Designing a nanobody against a sulfurtransferase

The target was a sulfurtransferase from Gammaproteobacteria, possibly a single domain of it: MGLLINGEEVLTDEYGYLIHSSDWHENIATVIAEEEAITLVKDHWHVIYLLRNFYQQYHKTPPIRILVNQLAVQIGSEKANSLYLNNLFPKGVLKQASKLAGLPRPARCM

The starting nanobody, numbered sequentially along its chain, was: QVQLQESGGGLVQAGGSLRLSCAASGRTLRFFILGWFRQAPGKEREFVATVFATVDFIVYADFVKGRFTLSRDNAKNMVYLQMNSLKPEDTAVYYCGAWGFDPDKSGFSFKLYWGQGTQVTVSS

This is the structural model for those sequences.
């Protein structure tokens, strides 16, 4: 499976997740966002980079509460909550955000 | 433990420039998010600009409008804020901040560090 970026194929699994996280760049996130029906705004990018930063340190995706805590430092605790994140990522916060961030699928398909 | 020390504040005329610096010591902040916040008298602290330690992704508050530029030097544990086209409403105490997570027995412990602040005063 693959995405076509500037004439070059980037490998994905059958669910659209990157095979190699090191291939990721922002144009890939934009292409995935179009397929996910998401218009990327500042707060989407913010979450994407929070996930990538955590993954580079711990090689896993953070729990939602961790993501909320980090976001709250910048946008405040009243705004940084699960409802706001679900509005940004309607089909699943960690599911969609991990795909956009070029990170492994957070749960295995059963 | 992390200690943050701001410098570069002062008095400047409207339209002028200042460069703020923040030196971090005590531990490396390789995976911490670093940034600047400000607090004017009688107002809540507000976000100005942040950068991730491992990637050049910078988030600016909307009021910045291209006037400020955040940069960092990971080798020196430094973060900078170049402030141009300063306005009287930019008058505030500017705080350097750093946050991230360390593992603990129950998961991850949130760590948040602030400097003492540096005063920026913009006269009309």
């Amino acid at each position: 499976m693959g995405l076509l970026i500037n004439g070059e194929e980037v490998l994905t699994d059958e669910y659209g997740y990157l095979i190699h996280s090191s291939d990721w760049h922002e144009n890939i996130a934009t292409v995935i966002a179009e397929e996910e029906a998401i218009t990327l705004v500042k707060d989407h990018w913010h979450v994407i980079y929070l996930l990538r930063n955590f993954y580079q340190q711990y090689h896993k995706t953070p729990p939602i509460r961790i993501l909320v805590n980090q976001l709250a430092v910048q946008i405040g605790s009243e705004k940084a909550n699960s409802l706001y994140l679900n509005n940004l990522f309607p089909k699943g916060v960690l599911k969609q955000a991990s795909k956009l961030a070029g990170l492994p699928r957070p749960a295995r398909c059963m | 433990q992390v200690q943050l020390q701001e410098s570069g504040g002062g008095l400047v005329q409207a339209g002028g420039s200042l460069r703020l610096s923040c030196a971090a010591s005590g531990r490396t902040l390789r995976f911490f998010i670093l940034g600047w916040f400000r607090q004017a008298p009688g107002k809540e602290r507000e976000f100005v600009a942040t950068v991730f330690a491992t990637v050049d992704f910078i988030v600016y508050a909307d009021f910045v409008k291209g006037r400020f530029t955040l940069s960092r030097d990971n080798a020196k544990n430094m973060v900078y804020l170049q402030m141009n086209s300063l306005k009287p409403e930019d008058t505030a105490v500017y705080y350097c901040g750093a946050w991230g997570f360390d593992p603990d027995k129950s998961g991850f412990s949130f760590k948040l560090y602030w400097g003492q602040g540096t005063q920026v005063t913009v006269s009309s």

All structures here were computer models, and every effect on binding was predicted from them rather than measured.

The first variant changed the nanobody's phenylalanine 31 to threonine in CDR1 and phenylalanine 101 to glutamine in CDR3. It was expected to be a weaker binder than the starting design. Phe101 had rested against the target's Phe54, Ile66 and Gln70, whereas glutamine only grazed the target's Tyr58. Thr31 traded its predecessor's contacts for a backbone hydrogen bond to the target's Gln57. A polar side chain probably suited the largely greasy patch at 101 poorly, though either replacement could have contributed.

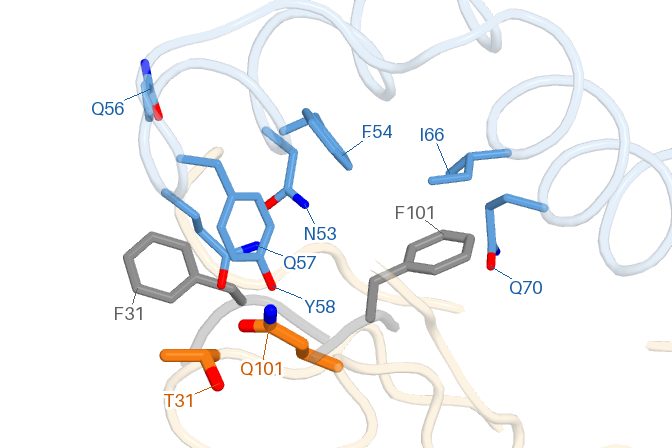
Phenylalanine 31 to threonine and phenylalanine 101 to glutamine, with old side chains gray, new ones orange and target residues, including Phe54, Gln57, Tyr58 and Ile66, blue. Each close-up shows one of several predicted models, with close polar atoms joined by dashes; the text follows the consensus of the predictions, so the two can differ.

Again from the starting design, phenylalanine 31 to histidine was paired with proline 103 to leucine in CDR3. Predicted binding stayed about the same, and neither was kept. Histidine still lay against the target's Gln57, though no longer Asn53 or Gln56, and leucine took over proline's contact with the target's Tyr58. Both positions seemed to have some latitude.

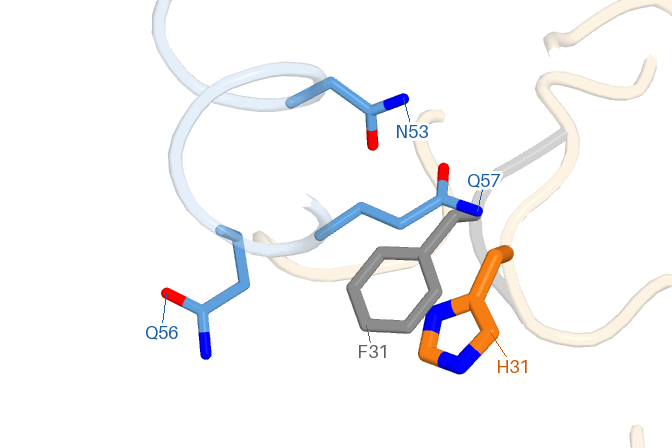
Phenylalanine 31 to histidine, with the target's Asn53, Gln56 and Gln57.

Next, in CDR3, came phenylalanine 108 to leucine and leucine 112 to valine. A much weaker binder than the starting design was expected. The complex could not be modelled reliably, so there were no new contacts to read. Phe108 had lain against the target's Phe54, Tyr58 and Lys60, while Leu112 had only brushed the target's Val73, making the lost aromatic ring the likelier cause.

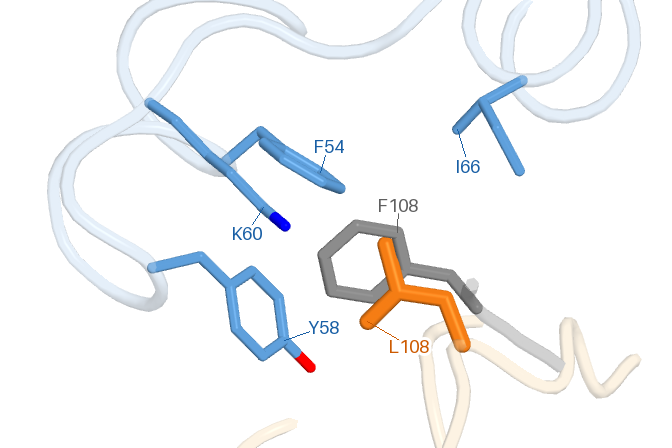
Phenylalanine 108 to leucine, with the target's Phe54, Tyr58, Lys60 and Ile66.

Serine 106 to aspartate and leucine 112 to phenylalanine, also in CDR3, gave a variant expected to bind far more weakly than the starting design. Again no dependable pose emerged. Ser106 had made no lasting contact and Leu112 very little, so the old contacts did not explain the result.

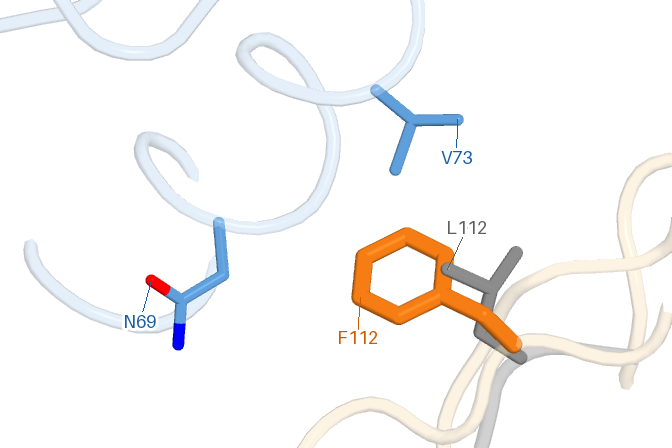
Leucine 112 to phenylalanine, laid onto the earlier design's pose, with the target's Asn69 and Val73.

In CDR2, phenylalanine 52 to tyrosine came with phenylalanine 57 to lysine. This variant was expected to be a much stronger binder and became the best design so far. Tyrosine kept the ring against the target's Tyr49, Leu50 and Asn53, and its hydroxyl added hydrogen bonds to the target's His46 and Gln74. Lysine gave up the target's Trp45 and His46, stayed against Tyr49 and formed a salt bridge with Glu26. Each added polar partners while retaining some packing, a plausible basis for their shared gain.

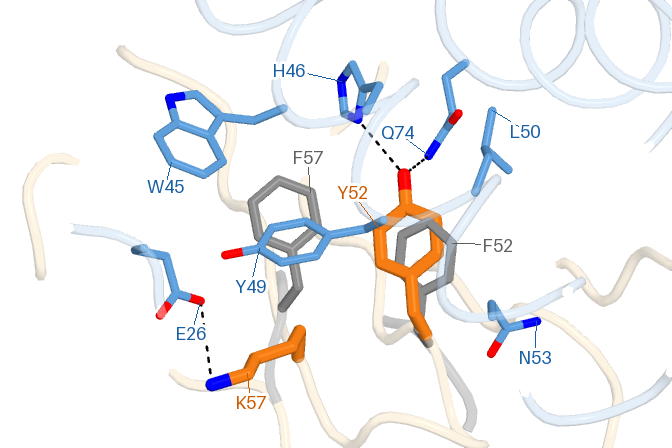
Phenylalanine 52 to tyrosine and phenylalanine 57 to lysine, with target residues including Glu26, His46, Tyr49 and Gln74.

On that new background, tyrosine 52 to asparagine was combined with tryptophan 99 to isoleucine in CDR3. The expectation was a far weaker binder. No trustworthy pose was found. Asparagine can form hydrogen bonds but lacks tyrosine's reach and broad face, and isoleucine offers much less surface than the tryptophan that had covered the target's Gln70, Val73 and Gln74.

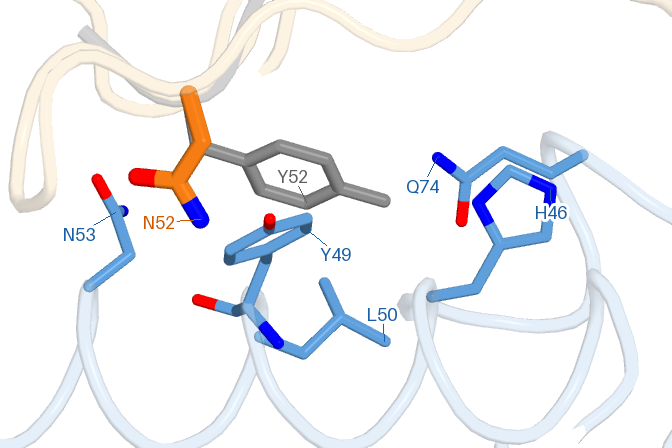
Tyrosine 52 to asparagine, laid onto the earlier design's pose, with the target's His46, Tyr49, Leu50, Asn53 and Gln74.

Another variant carried tyrosine 52 to tryptophan and phenylalanine 108 to isoleucine. It was expected to bind much more weakly than the best design so far. Trp52 touched the target's Tyr49, Asn53 and Gln74 but lost Leu50 and the hydrogen bonds. Ile108 kept the target's Phe54 while letting go of Tyr58, Lys60 and Ile66. A bigger ring apparently could not stand in for the hydroxyl, nor a branched chain for a flat ring, though their effects were not separated.

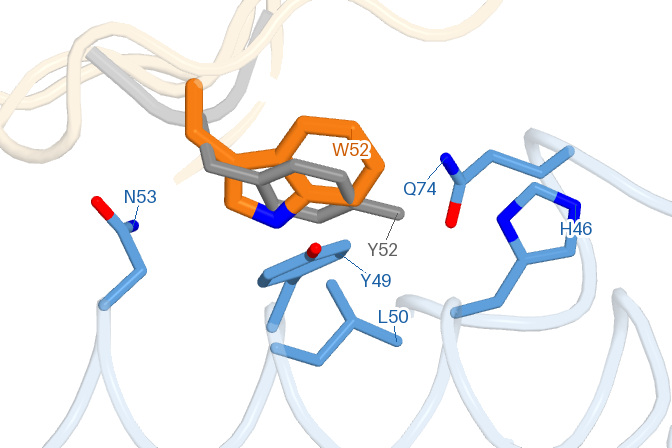
Tyrosine 52 to tryptophan, with the target's His46, Tyr49, Leu50, Asn53 and Gln74.

Tyrosine 52 to asparagine returned, now with phenylalanine 108 to valine. Here too a far weaker binder was predicted. The model could not place the nanobody with any certainty. Shrinking the rings that had faced the target's Tyr49 and Phe54 probably removed support from both CDR2 and CDR3.

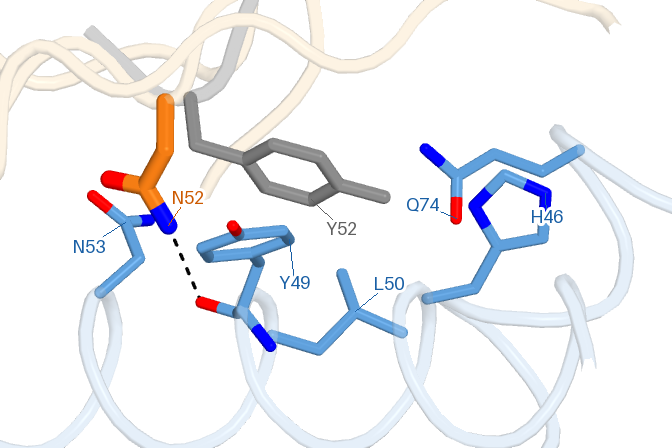
Tyrosine 52 to asparagine, with target residues including His46, Tyr49 and Gln74.

Then came phenylalanine 31 to leucine and phenylalanine 101 to isoleucine. The pair was expected to make a stronger binder and joined Tyr52 and Lys57 in the best design so far. Ile101 preserved the backbone hydrogen bond to the target's Tyr58 and the packing with Ile66 and Gln70, and it reached Phe54, which Phe101 no longer did in this background. Leu31 only skimmed the target's Asn53 and Gln57. The contacts pointed to 101, where a compact hydrophobic chain seemed to fit as glutamine had not, but leucine's part remained unknown.

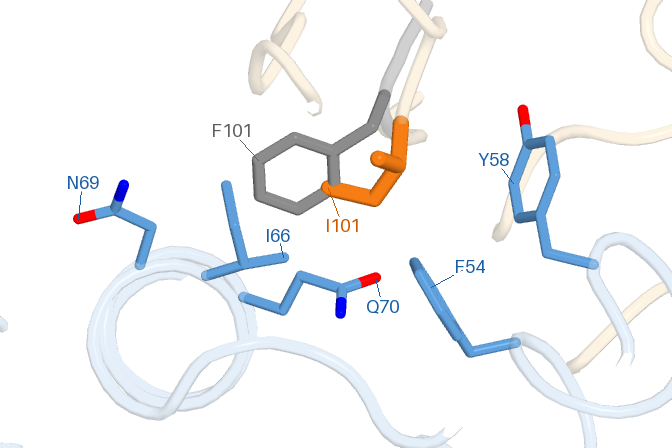
Phenylalanine 101 to isoleucine, with the target's Phe54, Tyr58, Ile66, Asn69 and Gln70.

Tyrosine 52 to threonine with tryptophan 99 to serine was expected to be a much weaker binder than that design. No reliable arrangement of the complex was found. Both new side chains carry hydroxyls, but they were probably too short to replace the rings that had met at the target's Gln74.

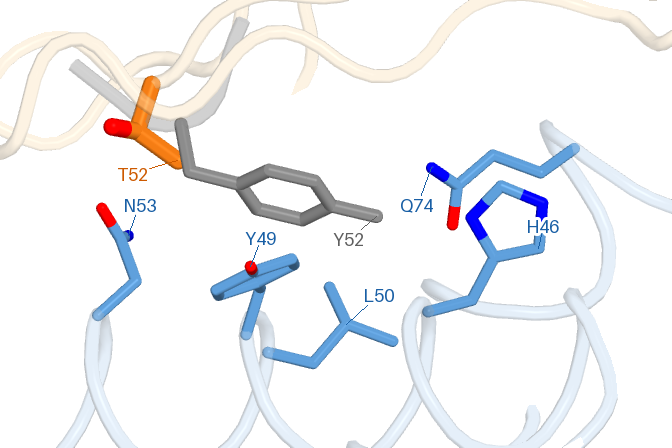
Tyrosine 52 to threonine, laid onto the earlier design's pose, with the target's His46, Tyr49, Leu50, Asn53 and Gln74.

With tyrosine 52 to leucine and phenylalanine 108 to glycine, expected binding also fell far below the best design so far. Leucine held on to the target's Tyr49 and Asn53 but lost Leu50, and it has no hydroxyl to offer His46 or Gln74. Glycine, lacking a side chain, abandoned the target's Phe54, Tyr58, Lys60 and Ile66. Either loss could have been costly.

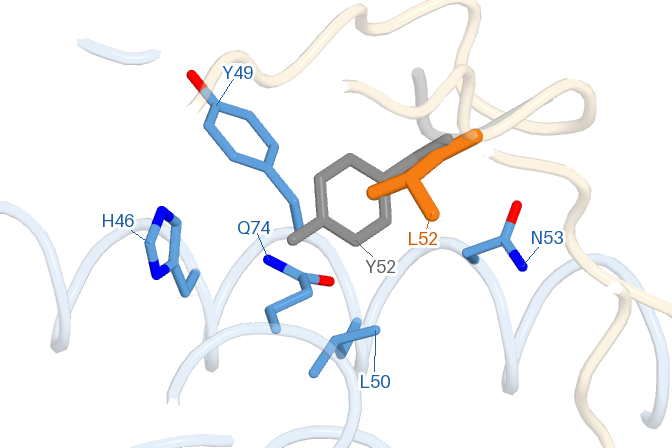
Tyrosine 52 to leucine, with the target's His46, Tyr49, Leu50, Asn53 and Gln74.

Leucine 34 to methionine in CDR1 was tried with threonine 54 to asparagine in CDR2. A stronger binder was expected, and both were carried into the best design so far. Asn54 kept the backbone-mediated hydrogen bonds with the target's Asn53, gave up the one between side chains and formed a new one to the target's Gln57. Its longer amide plausibly suited this amide-rich stretch of helix. Residue 34 had no persistent contact before or after, though an indirect effect was possible. The gain came even as the nanobody's Tyr52 lost its bond to the target's His46.

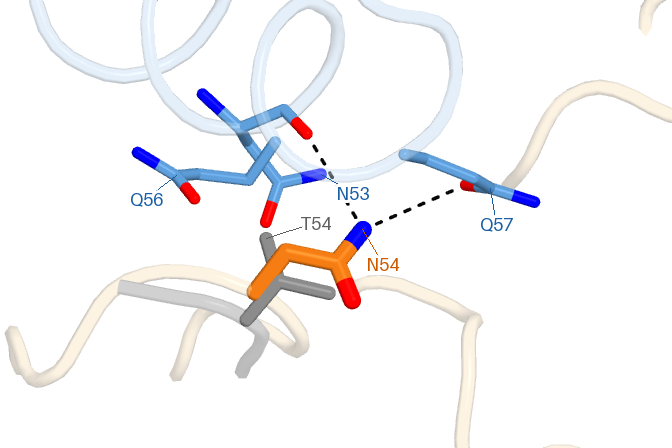
Threonine 54 to asparagine, with the target's Asn53, Gln56 and Gln57.

In CDR3, isoleucine 101 to proline and leucine 112 to aspartate followed. This variant was expected to be a far weaker binder than the best design so far. Pro101 lost the target's Phe54, Ile66 and Gln70 and the backbone hydrogen bond to Tyr58. Proline has no backbone NH and restricts a loop's shape, which may explain the retreat. Asp112 left the target's Val73, a nonpolar surface with little to offer a charge.

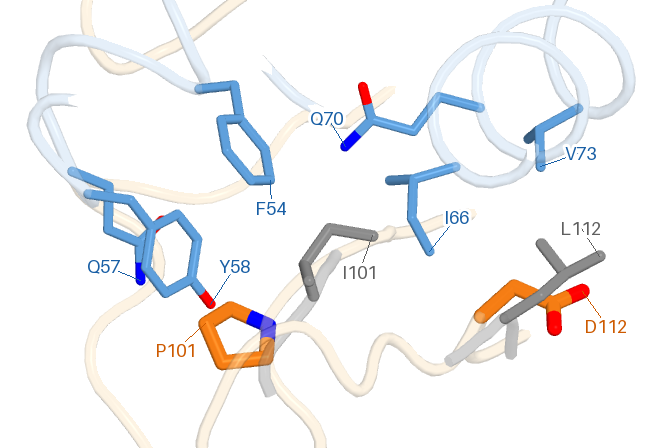
Isoleucine 101 to proline and leucine 112 to aspartate, with target residues including Phe54, Tyr58, Ile66 and Val73.

For threonine 50 to alanine and valine 59 to serine, both in CDR2, expected binding was essentially unchanged, and the best design so far stood. Alanine lost the hydrogen bond to the target's Gln74, serine left the target's Tyr49, and the nanobody's Lys57 lost its salt bridge. Those contacts may have been dispensable, or offset as the nanobody's Phe47 picked up the target's Gln74 and its Phe108 formed a backbone hydrogen bond to the target's Arg65.

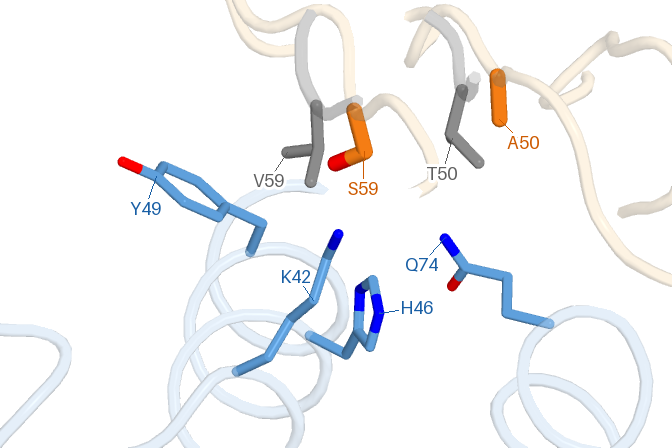
Threonine 50 to alanine and valine 59 to serine, with the target's Lys42, His46, Tyr49 and Gln74.

Tyrosine 52 to phenylalanine, together with phenylalanine 110 to tyrosine in CDR3, was expected to give a weaker binder than the best design so far. Phe52 packed as before but could not hydrogen bond to the target's Gln74. Tyr110 gained a bond to the backbone of the target's Asn69 and lost touch with Val73, and the nanobody's Lys57 again parted from the target's Glu26. A hydroxyl seemed more useful at 52 than at 110, although neither was tested alone.

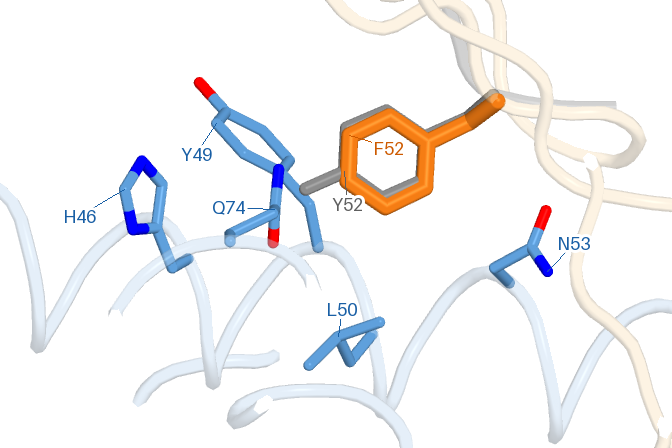
Tyrosine 52 to phenylalanine, with the target's His46, Tyr49, Leu50, Asn53 and Gln74.

Lysine 57 to serine and tryptophan 99 to alanine made a variant expected to be a weaker binder than the best design so far. Serine still touched the target's Tyr49 but had no charge for Glu26, and alanine vacated the target's Gln70, Val73 and Gln74. The decline was milder than when Trp99 and Tyr52 were replaced together, suggesting that position 52 accounted for much of those earlier losses.

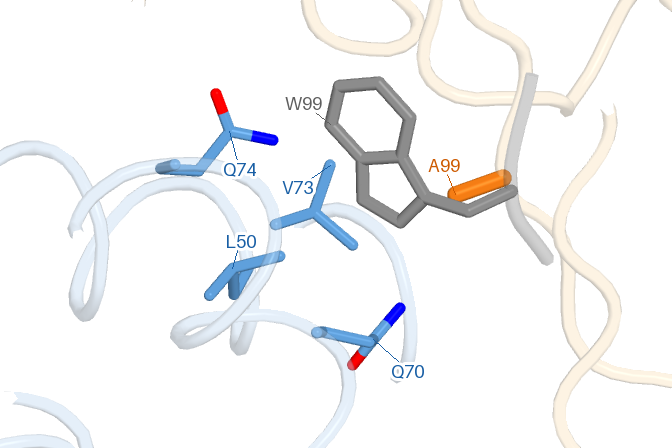
Tryptophan 99 to alanine, with the target's Leu50, Gln70, Val73 and Gln74.

The best design overall therefore carried Leu31, Met34, Tyr52, Asn54, Lys57 and Ile101. It was expected to be a much stronger binder than the starting nanobody, and its interface was modelled with confidence.

Its sequence was: QVQLQESGGGLVQAGGSLRLSCAASGRTLRLFIMGWFRQAPGKEREFVATVYANVDKIVYADFVKGRFTLSRDNAKNMVYLQMNSLKPEDTAVYYCGAWGIDPDKSGFSFKLYWGQGTQVTVSS

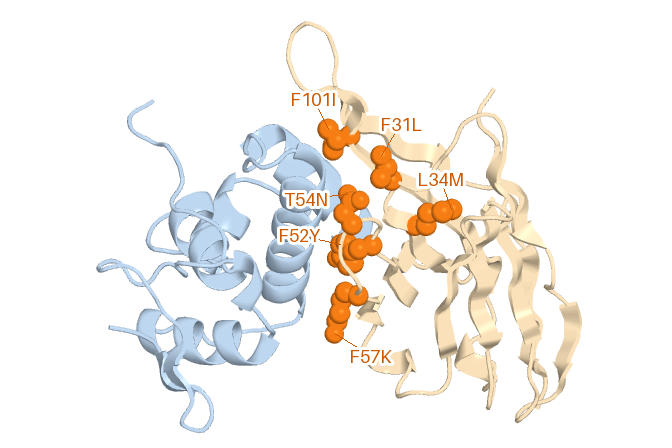
The whole final complex, with the target pale blue, the nanobody pale orange and side chains that differ from the start as orange spheres.

The replacements all came in pairs, so the lessons about single positions were inferences. In CDR2, the predictions favored tyrosine at 52, with its ring against the target's Tyr49, Leu50 and Asn53 and its hydroxyl reaching Gln74. They also favored asparagine at 54, facing the target's Asn53 and Gln57, and lysine at 57 near the target's Glu26, although that salt bridge did not appear essential.

In CDR3, they favored hydrophobic coverage: isoleucine at 101 and phenylalanine at 108 on the target's Phe54, Tyr58 and Ile66, with Trp99, Phe110 and Leu112 around the target's Val73. Nanobody positions 31, 50, 59 and 103 looked more forgiving. What the predictions argued against was exchanging Tyr52 for any alternative tried, shrinking the rings at 99 or 108, putting glutamine or proline at 101, and, less clearly, disturbing Leu112.